Designing an antibody Fv against a Martelella ApaG domain

The starting design is an antibody Fv whose heavy chain (HC) and light chain (LC) rest mainly on the strands of the target, an ApaG domain from Martelella. The structures and effects that follow are computational predictions, and real binding may differ.

Target sequence: MLFCARTRDIEVKVEPLFQTDLSRPQDNCYVWSCSVEVINHGDRRICIVARHWHAADEFGLVRDFGDSATVIGQPVLDPGQHFQYRSAGPLKTPSGVMFGHCLMQMEDGELLEIALPGCSLDSPYAGHRMN

Starting design: VH: DVQLQESGPSLVKPSQTLSLTCSVTGDSDTDDVWSWIRKFPGNRLEYMGFVFSSGIAVYNPSLKSRISITRDTSKNQYYLDLNSVTTEDTATYYCANHNGTYWGQGTLVTVSA VL: DIVLTQSPATLSVTPGNSVSLSCRASQSIDNLLHWYQQKSHESPRLLIKYASNLASGIPSRFSGSGSGTDFTLSINSVETEDFGMYFCQQKRFPPYTFGGGTKLEIK

In silico complex, binder last:
């Protein structure tokens, strides 16, 4: 499922994919891989300097998702350019919510927080029904 | 120009549900995340939770069993419901965008028998 | 939850003098520390984002510094309009907690 959000002229798209082969439900480990695309629709150059991603489990406990920190390579996006990357991390419950932001820096040094869309993480194990 | 305004009752009895509305006007229709914060007597601020444009919400765990934050996209309104209130829920309630650049005026809600 | 400890609780100053306000986090929050001002009967106003980045429309006499756990808000040459409450907020780990505040008052 594709989730989208926009802040000013910057668009963020996230596609979470459940990783059946990496997950261990018997150990309360439900692994997700997220494909992220950041698109610069604006008329100014931006630089992605950090990301801070979180996941909330079914009990409301929030943890970092993947490697929250400085974005490797710190990609620069000219007008019309886009950048894609992938992040992965576990949940301790069959379902949860992913959220967070990317930190962007404009040419003049201004820092801008670009919110990720809130993403529902509903694994195949998120149900109580048989069949 | 973005303007936020909280509305709702100023007095609520213990055990009832506190319900507030945040009305947003202006060109912030592209902001995707909206928050509720409250200020207790004695100047203590508490971040209550936030809601995405999709309707997905994230709550402060201390409030999780009692809180609901929702939205109506057709009215550009955001709602706070806090169940089973006590006198300890007496506070000034604010709505704000996630970045904290726009805040409502705040509304004082007193919980008293 | 991350606890933010602000000190002093009250700071009295004569206009024209400079002051520094402290915020300490119970664990590292990198640079994700914001400063707000709140005057009587007003809503909070964002002053500093990401520890040191001045928010739009805020006078240059305000500045912020620090990273990790120790943060400082500085006001150079305090003006009468600066009196009020000052709060720090962390946005590294939900819930996004606030400090207890520092009251800046006229001496």
């Amino acid at each position: 499922m594709l989730f989208c959000a926009r802040t000013r002229d910057i668009e963020v798209k996230v596609e979470p994919l459940f990783q059946t082969d990496l997950s261990r439900p018997q150990d309360n480990c439900y692994v997700w891989s997220c494909s992220v695309e950041v698109i610069n629709h604006g008329d100014r150059r931006i630089c992605i300097v950090a990301r801070h991603w979180h996941a909330a489990d079914e009990f409301g406990l929030v943890r970092d998702f993947g490697d929250s920190a400085t974005v490797i390579g710190q990609p620069v996006l000219d007008p019309g350019q886009h950048f894609q990357y992938r992040s992965a991390g576990p949940l301790k419950t069959p379902s949860g919510v992913m959220f967070g932001h990317c930190l962007m820096q404009m040419e003049d040094g201004e820092l801008l927080e670009i919110a990720l869309p809130g993403c529902s993480l509903d694994s195949p194990y998120a149900g109580h029904r048989m069949n | 120009d973005v303007q936020l305004q909280e509305s709702g009752p100023s007095l609520v009895k213990p055990s009832q549900t506190l319900s507030l509305t945040c009305s947003v006007t202006g060109d912030s229709d592209t902001d995707d995340v909206w928050s509720w914060i409250r200020k207790f007597p004695g100047n203590r601020l508490e971040y209550m939770g936030f809601v995405f444009s999709s309707g997905i919400a994230v709550y402060n765990p201390s409030l999780k069993s009692r809180i609901s934050i929702t939205r109506d996209t057709s009215k550009n309104q955001y709602y706070l419901d806090l169940n089973s209130v006590t006198t300890e829920d007496t506070a000034t309630y604010y709505c704000a965008n996630h970045n904290g650049t726009y805040w409502g005026q705040g509304t004082l809600v007193t919980v008293s028998a | 939850d991350i606890v933010l400890t602000q000190s002093p609780a009250t700071l009295s100053v004569t206009p024209g003098n400079s002051v520094s306000l402290s915020c300490r986090a119970s664990q590292s929050i990198d640079n994700l520390l914001h400063w707000y001002q709140q005057k009587s009967h007003e809503s909070p106003r964002l002053l500093i984002k990401y520890a040191s980045n001045l928010a739009s429309g805020i006078p240059s006499r305000f500045s912020g510094s620090g990273s990790g756990t120790d943060f400082t808000l500085s006001i150079n040459s305090v003006e009468t309009e600066d009196f009020g409450m000052y709060f720090c907020q962390q946005k590294r780990f939900p819930p996004y907690t606030f400090g207890g505040g520092t009251k800046l008052e006229i001496k």

Numbering is sequential along each chain, rather than by an antibody scheme. HC Phe50, Phe52 and Val58 and LC Pro94 gather around target Phe99. LC Tyr50 and Asn53 lie against target Leu111, while LC Lys91 and Arg92 form salt bridges with target Glu113 and Asp64, respectively. Each mutant is built on and compared with the working design, the best so far.

The first mutant combines HC p.Ile56Val and HC p.Val58Leu. In CDR-H2, Ile56 touches target Val97, Cys119 and Ser120, and Val58 touches target Phe99. Predicted affinity is essentially unchanged, so neither mutation is kept. HC Val56 meets target Val97 and Gly118, and HC Leu58 stays on target Phe99. These conservative exchanges probably preserve a similar hydrophobic surface.

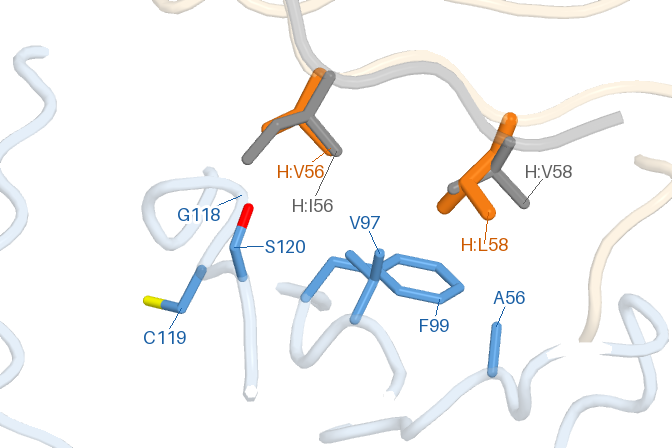
HC p.Ile56Val and p.Val58Leu near target Val97 and Phe99, with old side chains in gray, new ones in orange and target residues in blue. The close-ups each come from a single predicted structure, whose polar contacts are dashed; only those that persist from model to model count as bonds in the text.

HC p.Phe52Met replaces a CDR-H2 ring that lies against target Phe99, Pro117 and Gly118. The mutant is expected to be a stronger binder and becomes the working design. HC Met52 retains target Phe99 and Gly118, HC Ser54 now reaches Gly118, and LC Asn53 gains hydrogen bonds to the backbone of target Gly109 and Leu111. Flexible methionine may let the Fv settle more closely than a rigid ring allows.

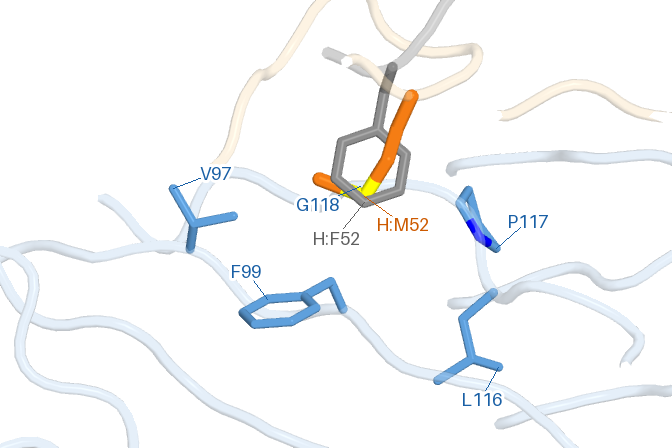
HC p.Phe52Met beside target Phe99, Pro117 and Gly118.

In CDR-L3, LC p.Phe93Leu removes a ring touching target His54 and Asp64. The modelled interface is about as good as before, and Phe93 stays. LC Leu93 keeps only the contact with target His54, suggesting that the ring's extra reach adds little.

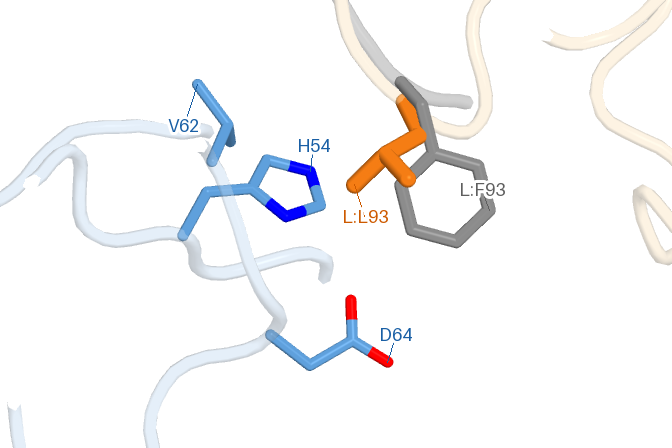
LC p.Phe93Leu with target His54, Val62 and Asp64.

The next mutant pairs HC p.Ser53Glu with LC p.Tyr50Trp. HC Ser53 only grazes target Cys4, Ala5 and Pro117, whereas LC Tyr50 covers target Leu103 and Leu111 and hydrogen-bonds to Glu113. Predicted affinity hardly moves, and the working design stands. HC Glu53 remains peripheral, and LC Trp50 covers the same leucines, touching target Glu113 without the hydrogen bond. Either aromatic ring seems able to serve this hydrophobic patch.

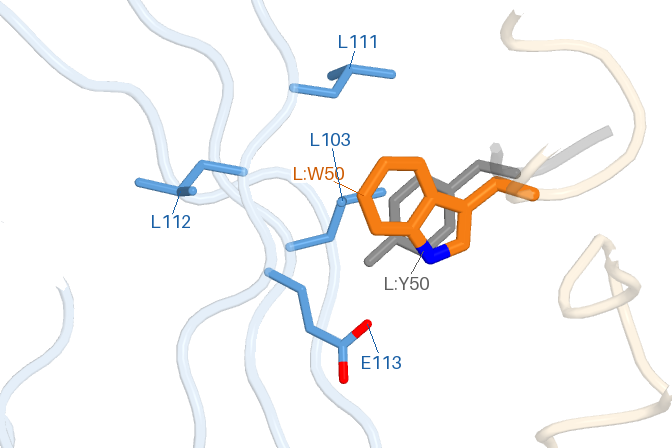
LC p.Tyr50Trp against target Leu103, Leu111 and Glu113.

LC p.Asn53Thr and LC p.Pro94Ile come together. Asn53, in CDR-L2, bonds to the backbone of target Gly109 and Leu111, and Pro94 sits on target Val62 and Phe99. Predicted affinity decreases sharply, and both are discarded. The mutant cannot be placed reliably on the target, so its contacts are unknown. Threonine may be too short for those bonds, or CDR-L3 may need proline's rigidity.

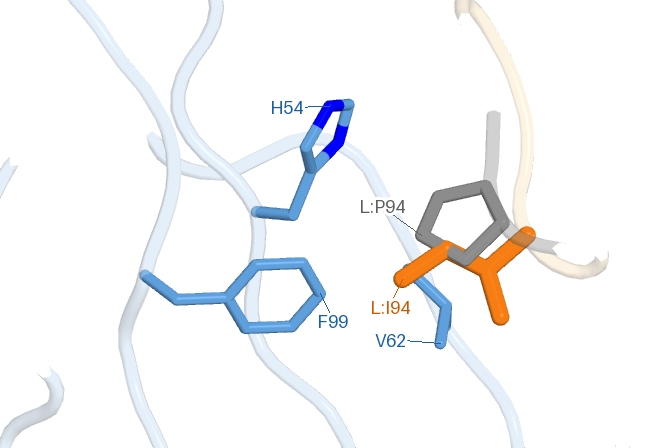
LC p.Pro94Ile, laid onto the working design's pose, near target His54, Val62 and Phe99.

Another mutant carries HC p.Thr30Pro and HC p.Phe50Ala. Thr30, in CDR-H1, shares a backbone hydrogen bond with target Arg8, and Phe50 presses on target Phe99. This is expected to be a much weaker binder and is dropped. Again, no trustworthy pose emerges. Alanine could leave a cavity beside target Phe99 and proline could distort CDR-H1, but their effects cannot be separated.

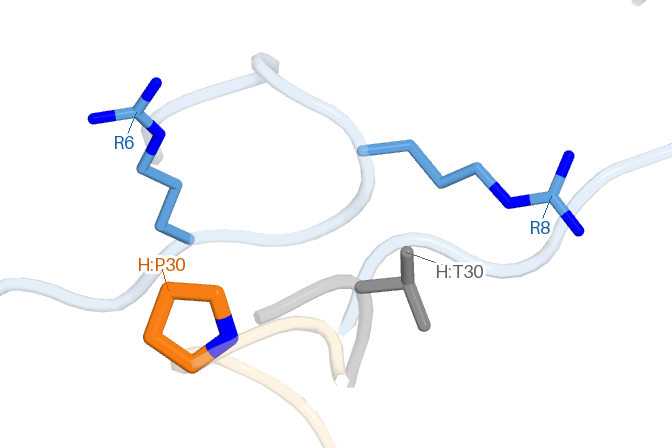
HC p.Thr30Pro, overlaid on the working design's pose, beside target Arg6 and Arg8.

HC p.Thr30Tyr is then joined by LC p.Asn53Gln. As before, HC Thr30 bonds to target Arg8, and LC Asn53 to the backbone of target Gly109 and Leu111. The modelled interface improves, and both mutations enter the working design. HC Tyr30 leaves target Arg8 for Leu112, while HC Asp29 takes up contact with Arg8. LC Gln53 preserves the backbone bonds and also touches target Glu110. Either the new ring or the longer amide could account for the gain, and position 30 apparently need not bond to target Arg8.

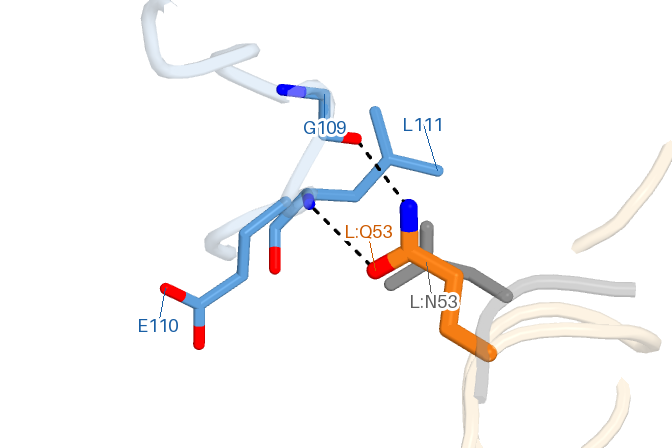
LC p.Asn53Gln alongside target Gly109, Glu110 and Leu111.

HC p.Val33Asp alters a CDR-H1 residue that merely brushes target Ala115. It is expected to reduce affinity greatly, so valine is retained. HC Asp33 only skims target His101, and HC His98 gains a hydrogen bond to that histidine. These contacts do not explain the loss. One possibility is that the carboxylate is shielded from water without an adequate partner, a cost that even a residue making little contact can impose.

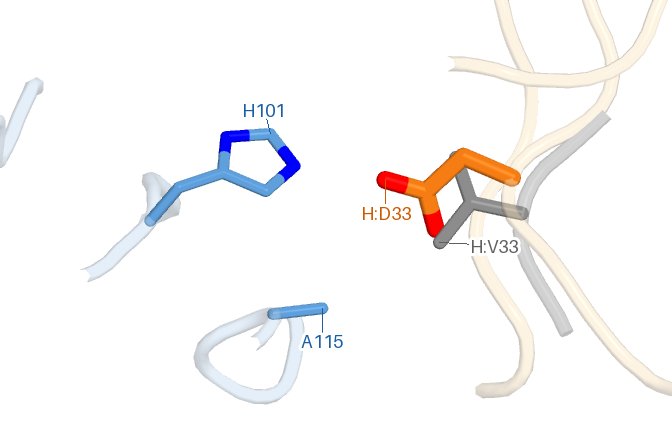
HC p.Val33Asp near target His101 and Ala115.

HC p.Ile56Arg accompanies LC p.Arg92Leu. HC Ile56 rests on target Val97 and Cys119, while LC Arg92 lies against target His52, pairs with Asp64 and bonds through its backbone to His54. Predicted affinity decreases, and neither is adopted. HC Arg56 keeps target Val97 and bonds to Ser120, but LC Leu92 retains only the backbone bond. The missing salt bridge and packing are plausible causes, although the new charge at HC 56 may contribute.

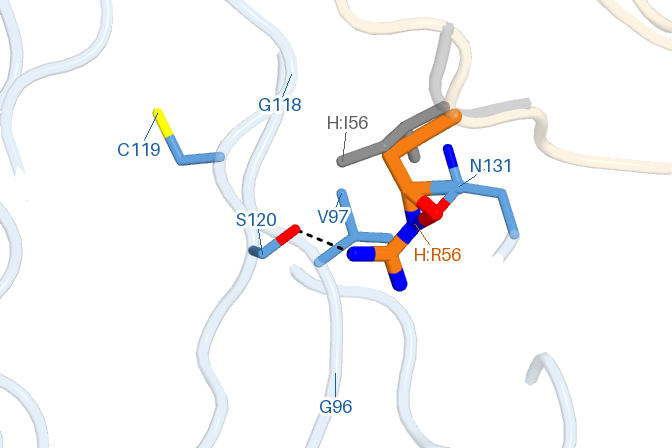
HC p.Ile56Arg among target Val97, Cys119 and Ser120.

HC p.Val58Ile is combined with LC p.Asn31Ile. HC Val58 contacts target Phe99, and LC Asn31, in CDR-L1, lightly touches target Leu103 and Leu111. The pair is expected to enhance affinity and is carried forward. HC Ile58 still meets target Phe99, and LC Ile31 only grazes Leu111, so the contacts offer no clear explanation. Added hydrophobic surface may help, though size alone seems insufficient, since the mutant with HC Leu58 shows no gain.

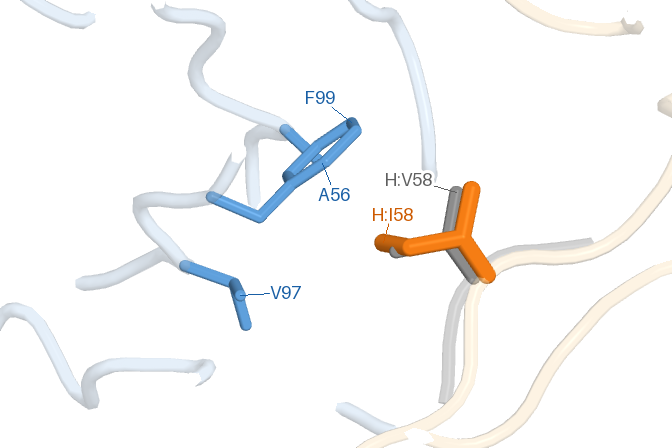
HC p.Val58Ile with target Ala56, Val97 and Phe99.

LC p.Lys91Leu is tried with LC p.Phe93Leu. Lys91 forms a salt bridge with target Glu113, and Phe93 now spans target His54, Val62, Arg63 and Asp64. Predicted affinity stays about level, leaving the working design as it is. LC Leu91 scarcely reaches target Glu113, and LC Leu93 again keeps only His54. HC His98 gains a hydrogen bond to target Glu113, which may offset the lost salt bridge.

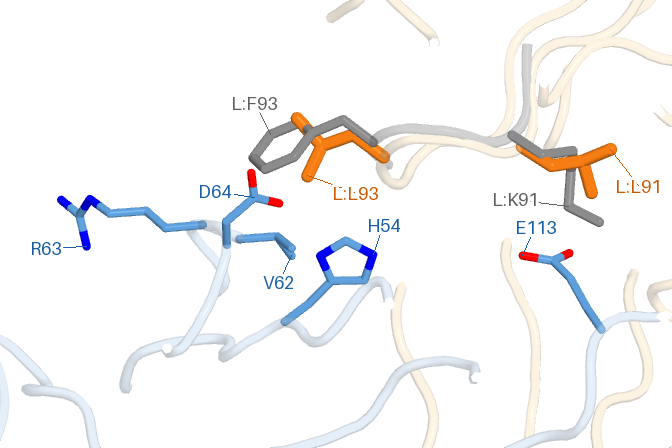
LC p.Lys91Leu and p.Phe93Leu with target His54, Val62, Asp64 and Glu113.

LC p.Pro94Ile returns, this time with HC p.Asn99Asp. LC Pro94 touches target His54, Val62 and Phe99, and HC Asn99, in CDR-H3, is just within reach of target Leu112. The modelled interface deteriorates, and both are set aside. LC Ile94 loses target His54, HC Asp99 makes no consistent contact, and CDR-H1 loses its hold on target Thr7, Leu112 and Ala115. Both mutants containing LC Ile94 fare worse, which suggests a role for proline, though neither isolates it.

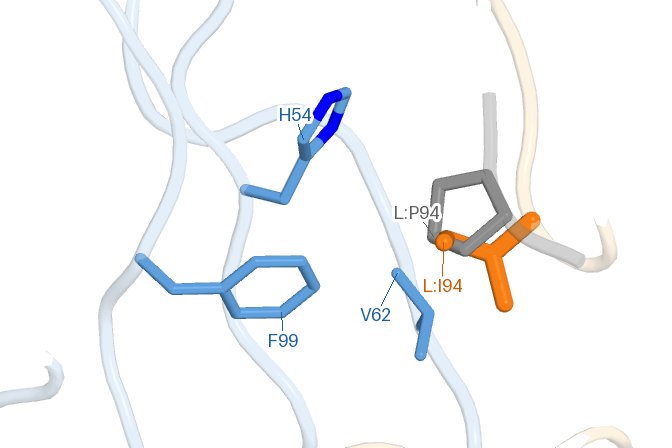
LC p.Pro94Ile facing target His54, Val62 and Phe99.

LC p.Gln53Arg replaces the amide that bonds to the backbone of target Gly109 and Leu111 and touches Glu110. The mutant is expected to be a weaker binder, so glutamine remains. LC Arg53 keeps the bond to target Gly109 but not to Leu111, and LC Lys49 loses its salt bridge with target Glu110. An amide both donates and accepts hydrogen bonds, so it probably matches this backbone better than arginine, whose side chain only donates.

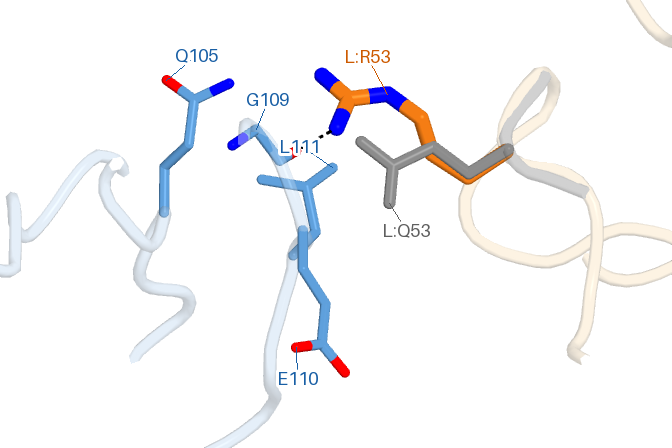
LC p.Gln53Arg near target Gly109, Glu110 and Leu111.

LC p.Gln53Phe is paired with LC p.Arg92His. Gln53 holds the backbone of target Gly109 and Leu111, and Arg92 engages target His52, His54 and Asp64. Predicted affinity decreases steeply, and the mutant is discarded. LC Phe53 touches target Leu111 without hydrogen bonding, LC His92 keeps only its backbone bond to target His54, and the LC Lys49 salt bridge disappears. Losing polar anchors in separate loops probably explains the drop, though each mutation's share is unknown.

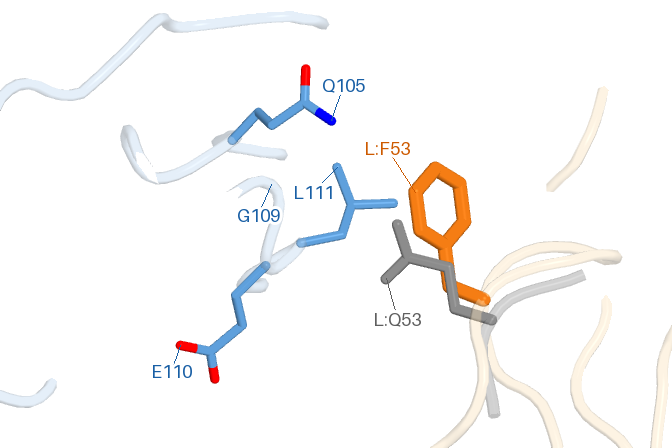
LC p.Gln53Phe beside target Gly109, Glu110 and Leu111.

The best design overall carries HC p.Thr30Tyr, p.Phe52Met and p.Val58Ile with LC p.Asn31Ile and p.Asn53Gln. It is expected to be a much stronger binder than the start, and its interface is predicted with confidence.

Final design: VH: DVQLQESGPSLVKPSQTLSLTCSVTGDSDYDDVWSWIRKFPGNRLEYMGFVMSSGIAIYNPSLKSRISITRDTSKNQYYLDLNSVTTEDTATYYCANHNGTYWGQGTLVTVSA VL: DIVLTQSPATLSVTPGNSVSLSCRASQSIDILLHWYQQKSHESPRLLIKYASQLASGIPSRFSGSGSGTDFTLSINSVETEDFGMYFCQQKRFPPYTFGGGTKLEIK

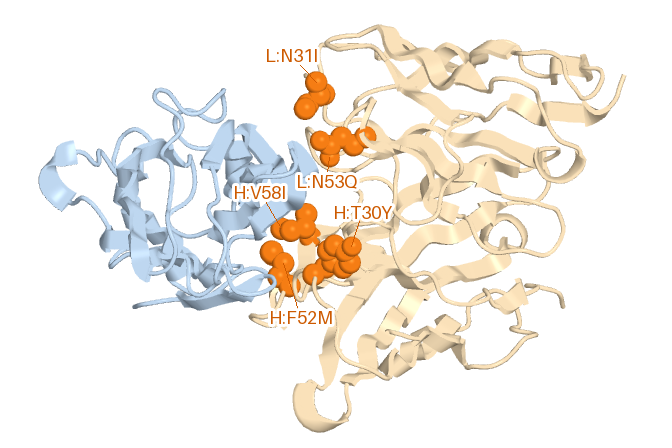
The final complex, with the target pale blue, the binder pale orange and side chains that differ from the start as orange spheres.

The predictions favor a hydrophobic cluster around target Phe99, built from HC Phe50, Met52 and Ile58 and LC Pro94, with HC Ile56 or valine on neighboring target Val97. Of the retained mutations, only the flexible methionine shows its benefit alone. Target Leu103 and Leu111 suit an aromatic ring at LC 50, and target Leu112 accommodates HC Tyr30. The favored polar anchors are an amide at LC 53 for the backbone of target Gly109 and Leu111, and LC Arg92 for target Asp64, while LC 91 and 93 tolerate leucine.

The predictions most clearly discourage aspartate at HC 33 and arginine at LC 53. On evidence from paired mutations only, they also caution against threonine or phenylalanine at LC 53, replacing LC Arg92 or Pro94, and introducing HC Pro30, Ala50, Arg56 or Asp99.